# Reading a minibinder interface, mutant by mutant

The starting design is an 87-residue minibinder that lays one strand along the edge of a sheet in its target, a DUF2442 domain-containing protein from Gammaproteobacteria, and rests two helices on the sheet's face.

Target sequence: MTSLNSTNFNMSIDVKFAQAFELEIWVKTNAGHRIIQLNSRDEHTAACTDDAPYIECGLDAALHDEEWHTLSGNLAAFVSAISGLTLQKVQSIIVRGNGRVDNITLSP

Starting binder: MKEELIKKLKELGKNDREIIELLNGDSIDIIQYSYPESEEDKKEREKFIKELFSDKEISDEEFKEKKLNFLIDFYKSRGKFEFKRFR

Structure prediction before any mutation:
Amino acid sequence: MTSLNSTNFNMSIDVKFAQAFELEIWVKTNAGHRIIQLNSRDEHTAACTDDAPYIECGLDAALHDEEWHTLSGNLAAFVSAISGLTLQKVQSIIVRGNGRVDNITLSP
Amino acid sequence: MKEELIKKLKELGKNDREIIELLNGDSIDIIQYSYPESEEDKKEREKFIKELFSDKEISDEEFKEKKLNFLIDFYKSRGKFEFKRFR
Repeated sequence: MTSLNSTNFNMSIDVKFAQAFELEIWVKTNAGHRIIQLNSRDEHTAACTDDAPYIECGLDAALHDEEWHTLSGNLAAFVSAISGLTLQKVQSIIVRGNGRVDNITLSP
Repeated sequence: MKEELIKKLKELGKNDREIIELLNGDSIDIIQYSYPESEEDKKEREKFIKELFSDKEISDEEFKEKKLNFLIDFYKSRGKFEFKRFR
């Protein structure tokens, strides 16, 4: 089985981008489906917003400096802190942008 | 239709085992697409998302099928689309 376990919520991904990129993580919560959107835009958008179905935060724009970076975090804690919802399942990990990704994991 | 989705997945290079695992409601797809989105494309994608996410009775299996059918069609015609592997 080569599938990631949909109920492991510690996510890690290595990224290398020369331009702004976005991670979209489609999830199921106790209040329905949500899309977590993380973007590395140059704008000052580090603040998070919760506007269903979107949970959106900014990433550091330095992440698109054409070097490898490891992004990691607990998706359940992230969803709870921003929306107050309980994460039940990870459904998709989507990368938007012209760059490279490697070592995508979900762990307990 | 599930048969049409299976055909699309084979054309993208998935083997039978990978397709079964991907269509299982408990599996996770990992997708990258790298084409810039026009405002018109963004509106079309957001309309799809709004409609899909409004169905509160949808099964996990049907949700995944509708998502994959849309994303494959939408991004394959507009730019580079690939499933990513994980370790």

Binder residues 29 to 33 pair with the target's backbone from Gln91 to Gly97. From the helices, Ile49, Phe53, Phe63 and Lys67 gather around target Trp26, while Asp60 forms salt bridges with target Lys28 and Lys89.

All structures and effects here come from computation, not experiment. Each mutant is built on and compared with the reference, meaning the best design so far.

## 1. Y33D/S34R/R45E

Binder Tyr33 lies against target Arg96, Ser34 hydrogen-bonds to target Asn98, and Arg45 pairs with target Glu24. How does binding shift, if at all, with Y33D/S34R/R45E?

Predicted binding shifts sharply downward. The mutant cannot be placed reliably, so there are no new contacts to read. Losing the ring and putting an acid near target Glu24 are plausible causes.

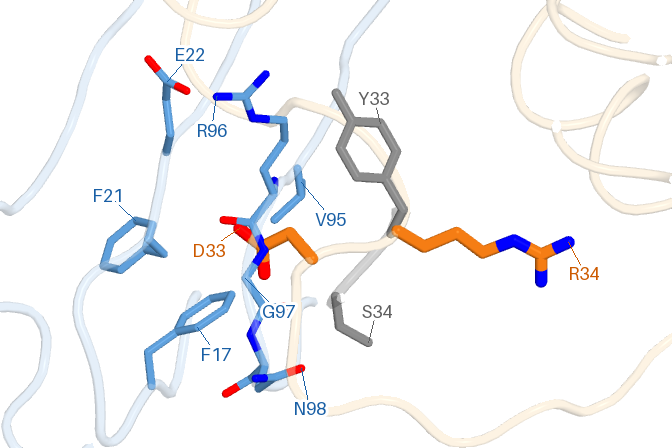
Y33D and S34R on the earlier pose near target Arg96 and Asn98, with old side chains gray, new ones orange and target residues blue. Here and below, any dashes link polar atoms that lie close in one sampled model; the text follows the consensus of the predictions, so the two can differ.

## 2. P36E/F86L

Binder Pro36 has no lasting partner, while Phe86 touches target Leu4 and Ile104. Is P36E/F86L positive, negative or null for affinity?

Positive, the prediction says, and this becomes the reference. Leu86 settles against target Ile104, Thr105 and Leu106, while Glu36 stays free. Leucine may fit this patch better than a flat ring, though neither mutation is tested alone.

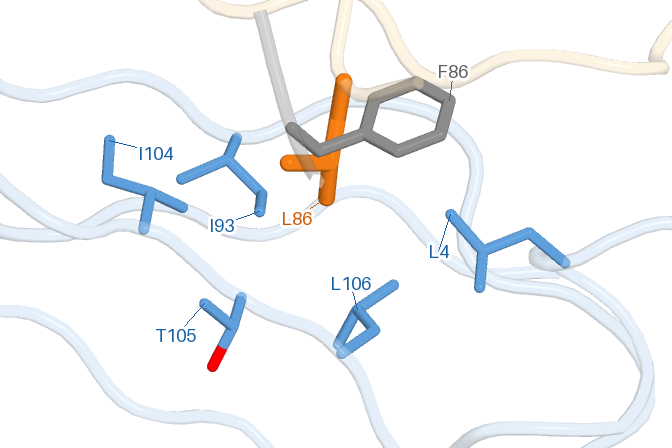
F86L near target Leu4, Ile104, Thr105 and Leu106, with the old binder overlaid on the mutant's pose.

## 3. Y33E/K67Y/L86I

Binder Tyr33 leans on target Arg96, Lys67 meets target Trp26 and Ser92, and Leu86 covers target Ile104 to Leu106. What happens when the binder carries Y33E/K67Y/L86I?

Binding is expected to deteriorate. Glu33 gains a salt bridge to target Arg96 and Tyr67 a hydrogen bond to the backbone of target Gln91, but Ile86 only grazes its patch. The new polar bonds may not repay the lost packing.

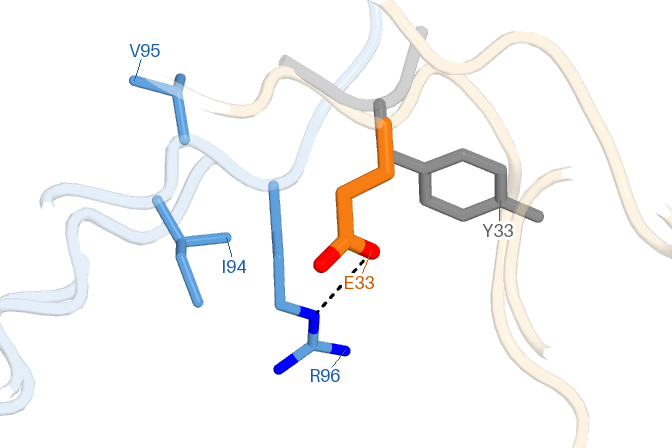
Y33E beside target Ile94, Val95 and Arg96.

## 4. D29E/Y35F/D60E

Binder Asp29 hydrogen-bonds to target Ser92, Tyr35 brushes target Gly97, and Asp60 engages target Lys28 and His33. Would binding suffer with D29E/Y35F/D60E?

No, it is predicted to hold steady, and the reference stays. Both glutamates keep the aspartates' partners, and Phe35 makes no lasting contact. Preserving the charges probably preserves the interactions.

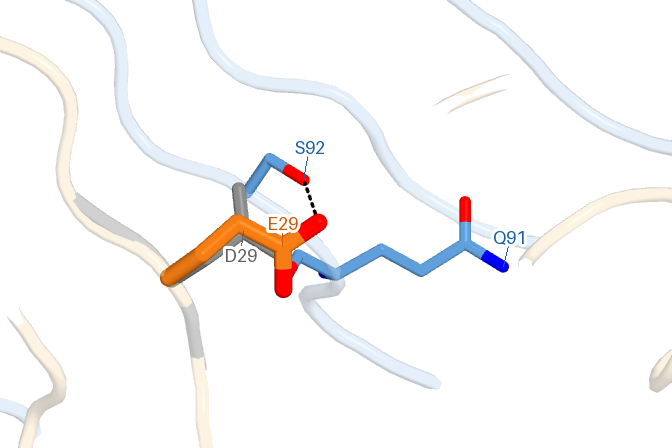
D29E beside target Gln91 and Ser92.

## 5. D29E/Y75W

Binder Asp29 sits on target Ser92. Tyr75 touches target Ile94 and Arg96, hydrogen-bonding to the latter. Does D29E/Y75W shift binding?

It shifts downward in the model. Glu29 keeps the same contacts, while Trp75 holds target Ile94 but lets go of Arg96. Since D29E also appears in the previous, neutral mutant, the bulky tryptophan is the likelier cause.

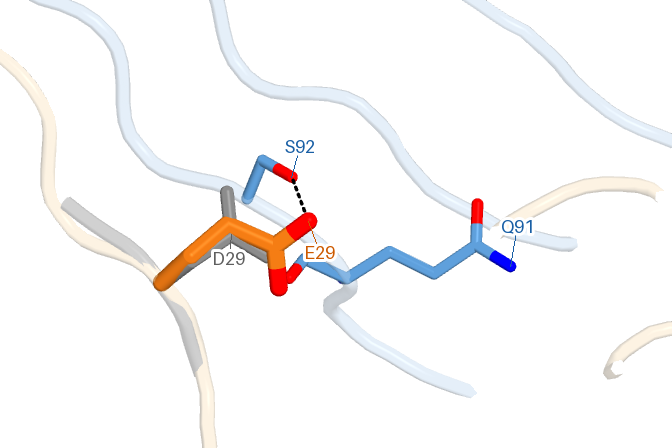
D29E with target Gln91 and Ser92.

## 6. S34G/F53L

Binder Ser34 skims target Gly97 and Asn98, while Phe53 nestles among target Trp26, His33, Ile35 and Pro53. How does S34G/F53L rate for affinity?

Negative, by prediction. Leu53 keeps most of these neighbors but no longer reaches target Trp26. The site may need a ring's breadth, and glycine could also loosen the binder's loop.

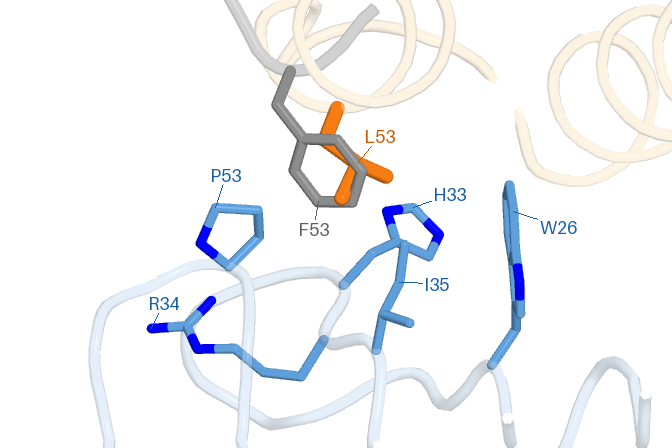
F53L among target Trp26, His33, Arg34, Ile35 and Pro53.

## 7. N24W/D60V/R87I

Binder Asn24 and Arg87 have no regular partners, whereas Asp60 bonds with target Lys28 and His33. What does N24W/D60V/R87I do to binding?

Computed binding deteriorates badly. Val60 loses both bonds, Trp24 finds nothing to hold, and Ile87 just brushes target Met1 and Thr2. The mutant seems to trade a useful charge pair for exposed hydrophobic surface.

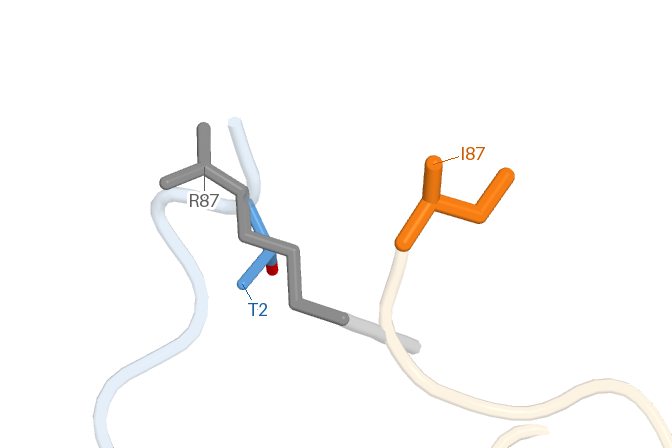
R87I near target Thr2, with the old binder overlaid on the mutant's pose.

## 8. L52M/D60F

Binder Leu52 touches target Trp26, and Asp60 holds target Lys28 and His33. Would L52M/D60F hurt binding?

Yes, modelled binding suffers. Met52 keeps its contact, and Phe60 lies against target Lys28, Lys89 and Gln91 without the salt bridge or hydrogen bond. As in the previous mutant, this lysine-lined patch appears to prefer an acid.

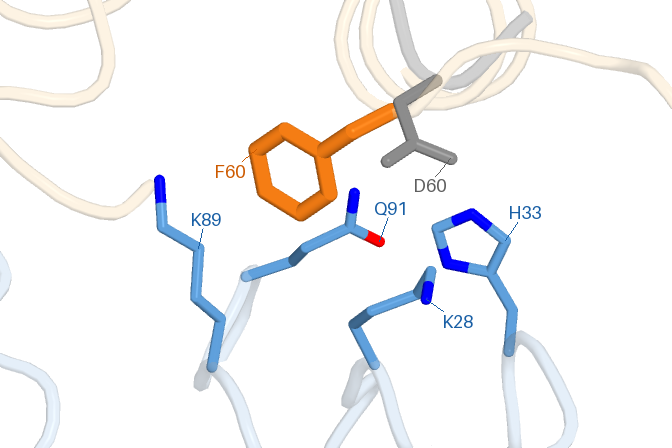
D60F among target Lys28, His33, Lys89 and Gln91.

## 9. F63L/K67M/R87L

Binder Phe63 touches target Trp26 and His33, Lys67 meets target Trp26 and Ser92, and Arg87 is unengaged. Which way, if any, does F63L/K67M/R87L move binding?

The predicted shift is downward. Leu63 and Met67 keep the same neighbors, but the hydrogen bond from position 67 to target Ser92 disappears, and Leu87 adds only glancing contact. These small differences do not single out a cause.

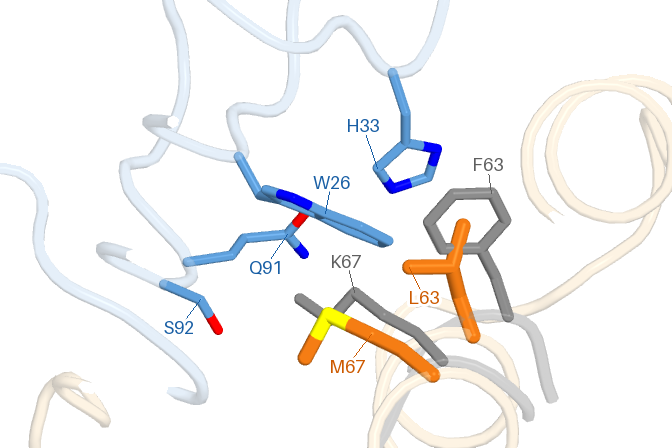
F63L and K67M near target Trp26, His33, Gln91 and Ser92.

## 10. N69M/L71F

Binder Asn69 makes no lasting contact, and Leu71 only just reaches target Ile94. Is N69M/L71F positive, negative or null?

Positive for computed affinity, and both mutations carry forward. Phe71 presses against target Trp26 and Ile94, while Met69 stays off the interface. The larger ring plausibly fills a hydrophobic gap, though Met69 could contribute indirectly.

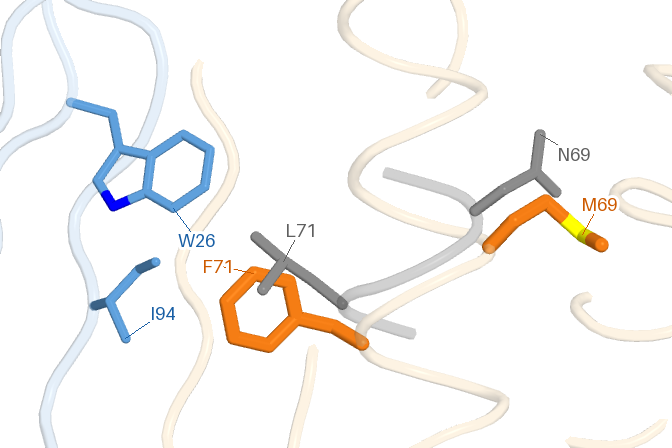
L71F and N69M with target Trp26 and Ile94.

## 11. D29P/K67M/F83V

Binder Asp29 pairs with the backbone of target Gln91 and Ile93. Both it and Lys67 hydrogen-bond to target Ser92, while Phe83 has no steady partner. What happens with D29P/K67M/F83V?

Binding is predicted to improve, making this the reference. Pro29 lacks an amide hydrogen and loses the bond to target Gln91, but keeps the one to Ile93 and rests on Ser92. Met67 lies on target Trp26, and Val83 is unengaged. The contacts do not explain the gain; proline may help by holding the strand's start in shape.

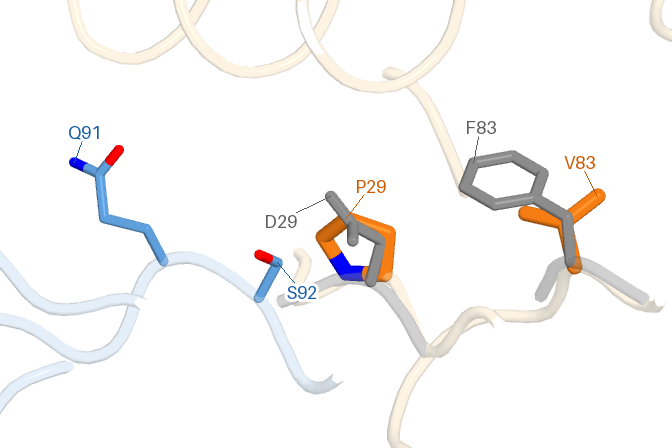
D29P and F83V with target Gln91 and Ser92.

## 12. D26W/F63L

Binder Asp26 now has no stable partner, and Phe63 touches target Trp26, His33 and Gln91. Would binding suffer under D26W/F63L?

No, it is expected to hold steady, and neither mutation is kept. The binder's new tryptophan reaches target Thr2. Leu63 loses target Trp26, but binder Leu52 picks up that contact, perhaps compensating.

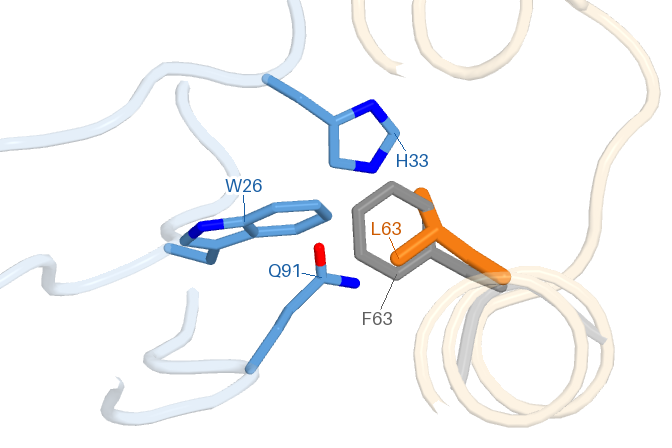
F63L beside target Trp26, His33 and Gln91.

## 13. I28V/F63L

Binder Ile28 rests on target Val90 and Ser92, and Phe63 on target Trp26, His33 and Gln91. How does I28V/F63L shift binding?

It makes no appreciable predicted difference, so the reference stands. Val28 keeps its neighbors and adds target Ile93, while Leu63 retains only target His33. Both positions seem to tolerate slightly smaller hydrophobic residues here.

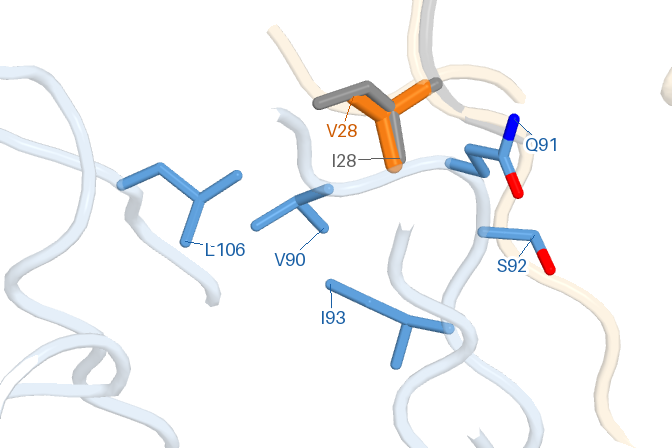
I28V beside target Val90, Ser92 and Ile93.

## 14. D26A/I31T

Binder Asp26 is free, while Ile31 makes backbone hydrogen bonds with target Ile93 and Val95. How does D26A/I31T rate?

Strongly negative for predicted affinity. Thr31 keeps those bonds and Ala26 grazes target Leu4, so the local contacts explain little. Binder Gln32 does lose its bond to target Gly97, and a polar residue at 31 may unsettle the strand.

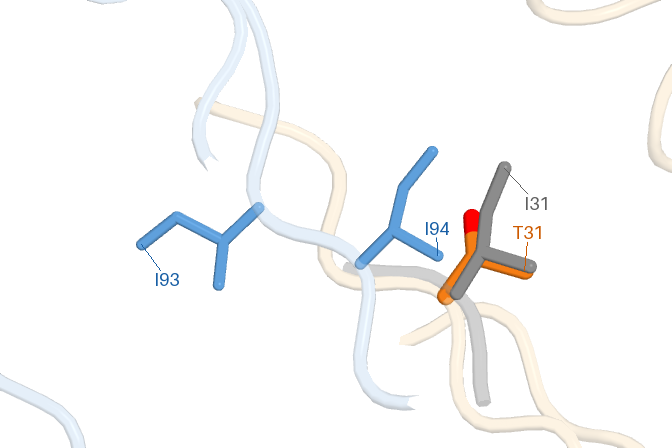
I31T beside target Ile93 and Ile94.

## 15. P29D/M69N

Binder Pro29 rests on target Ser92 and pairs with Ile93, while Met69 lies outside the interface. What happens when P29D/M69N restores the original residues?

Modelled binding deteriorates steeply. Asp29 keeps the backbone bond but loses the packing on target Ser92, and Asn69 remains unengaged. So large an effect suggests that proline, methionine or both support the binder's shape.

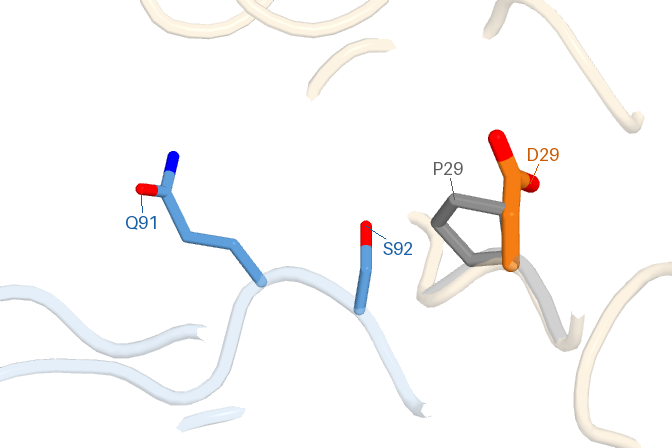
P29D beside target Gln91 and Ser92.

## 16. P29L/Y33W/M67W

Binder Pro29 touches target Ser92, Tyr33 lies on target Ile94 and hydrogen-bonds to Arg96, and Met67 meets target Trp26. Would P29L/Y33W/M67W weaken binding?

Yes, the predicted loss is large. Leu29 regains the backbone bond to target Gln91 and Trp67 adds target Ser92, but Trp33 gives up the Ile94 contact and the Arg96 hydrogen bond. Lost rigidity and extra bulk may both matter.

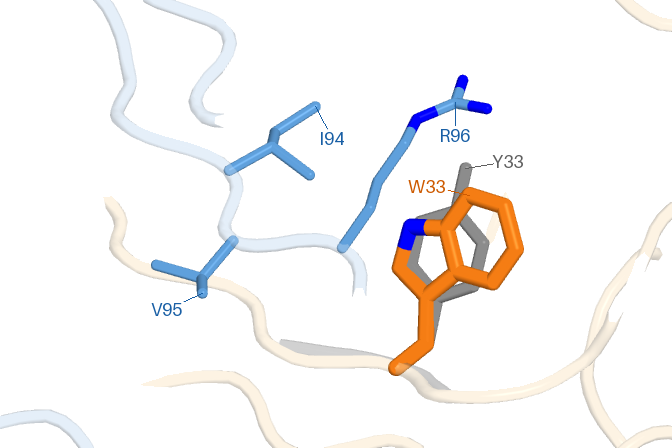
Y33W beside target Ile94, Val95 and Arg96.

## 17. I28F/F53T

Binder Ile28 touches target Val90 and Ser92, while Phe53 spans target Trp26, His33, Arg34, Ile35 and Pro53. Does binding move with I28F/F53T?

It falls far in the model. Phe28 spreads onto target Gln91, Ile93 and Leu106, but Thr53 keeps only target His33 and Pro53. Together with the earlier leucine mutant, this suggests that position 53 needs a large hydrophobic side chain.

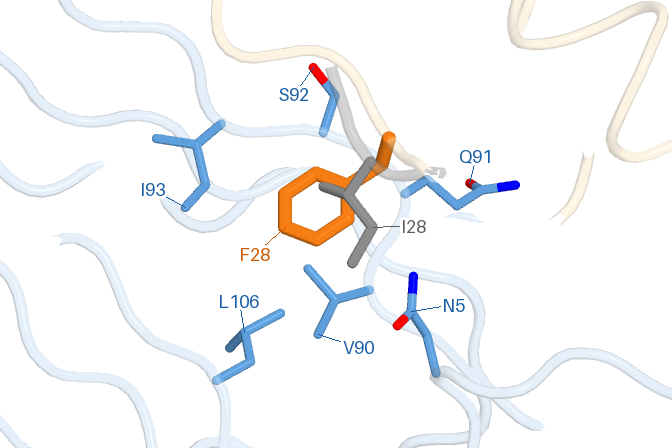
I28F among target Val90, Gln91, Ser92, Ile93 and Leu106.

## 18. I31Q/E46S/L52Y

Binder Ile31 pairs with target Ile93 and Val95, Glu46 brushes target Tyr54, and Leu52 skims target Trp26. Is I31Q/E46S/L52Y positive, negative or null?

Heavily negative for computed affinity. The binder shifts position, Gln31 loses the backbone pairing and Tyr52 finds no partner, while Ser46 changes little. As with threonine, polarity at 31 may disturb the strand.

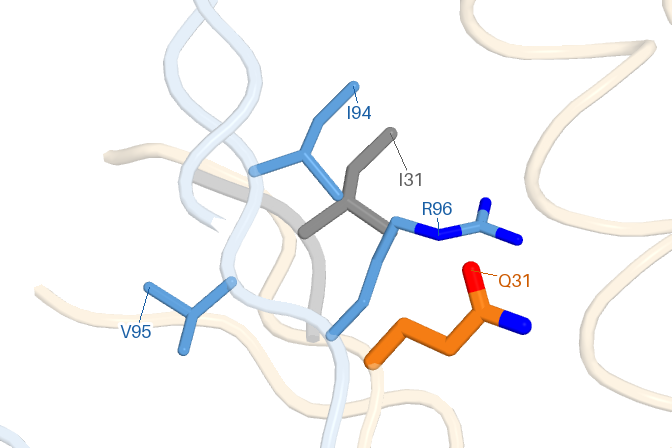
I31Q near target Ile94, Val95 and Arg96, with the old binder overlaid on the mutant's pose.

## What this target wants

The best design is mutant 11, which carries D29P/P36E/K67M/N69M/L71F/F83V/F86L and is predicted to bind far better than the start.

Final binder: MKEELIKKLKELGKNDREIIELLNGDSIPIIQYSYEESEEDKKEREKFIKELFSDKEISDEEFKEKMLMFFIDFYKSRGKFEVKRLR

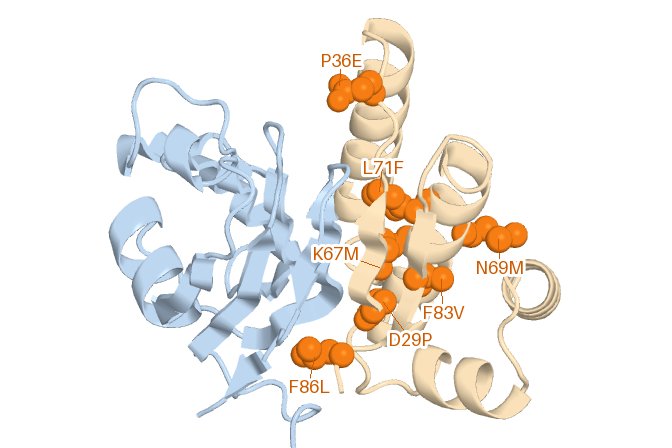
The final complex, with the target pale blue, the binder pale orange and side chains that differ from the start as orange spheres.

The predictions favor a binder strand paired with target Ile93 to Gly97, with proline at 29, hydrophobic isoleucine at 31, and tyrosine at 33 against target Ile94 and Arg96. On the sheet's face, they favor a hydrophobic cluster around target Trp26: phenylalanine at binder positions 53 and 71, alongside Ile49, Met67 and either phenylalanine or leucine at 63. An acid at binder position 60 suits target Lys28 and Lys89, and leucine at 86 suits target Ile104 and Leu106.

Because the mutations come in groups, these preferences are inferences. With that caution, the predictions argue against polar residues at binder position 31, smaller ones at 53, hydrophobic ones at 60, acids at 33, and tryptophan at 33, 67 or 75.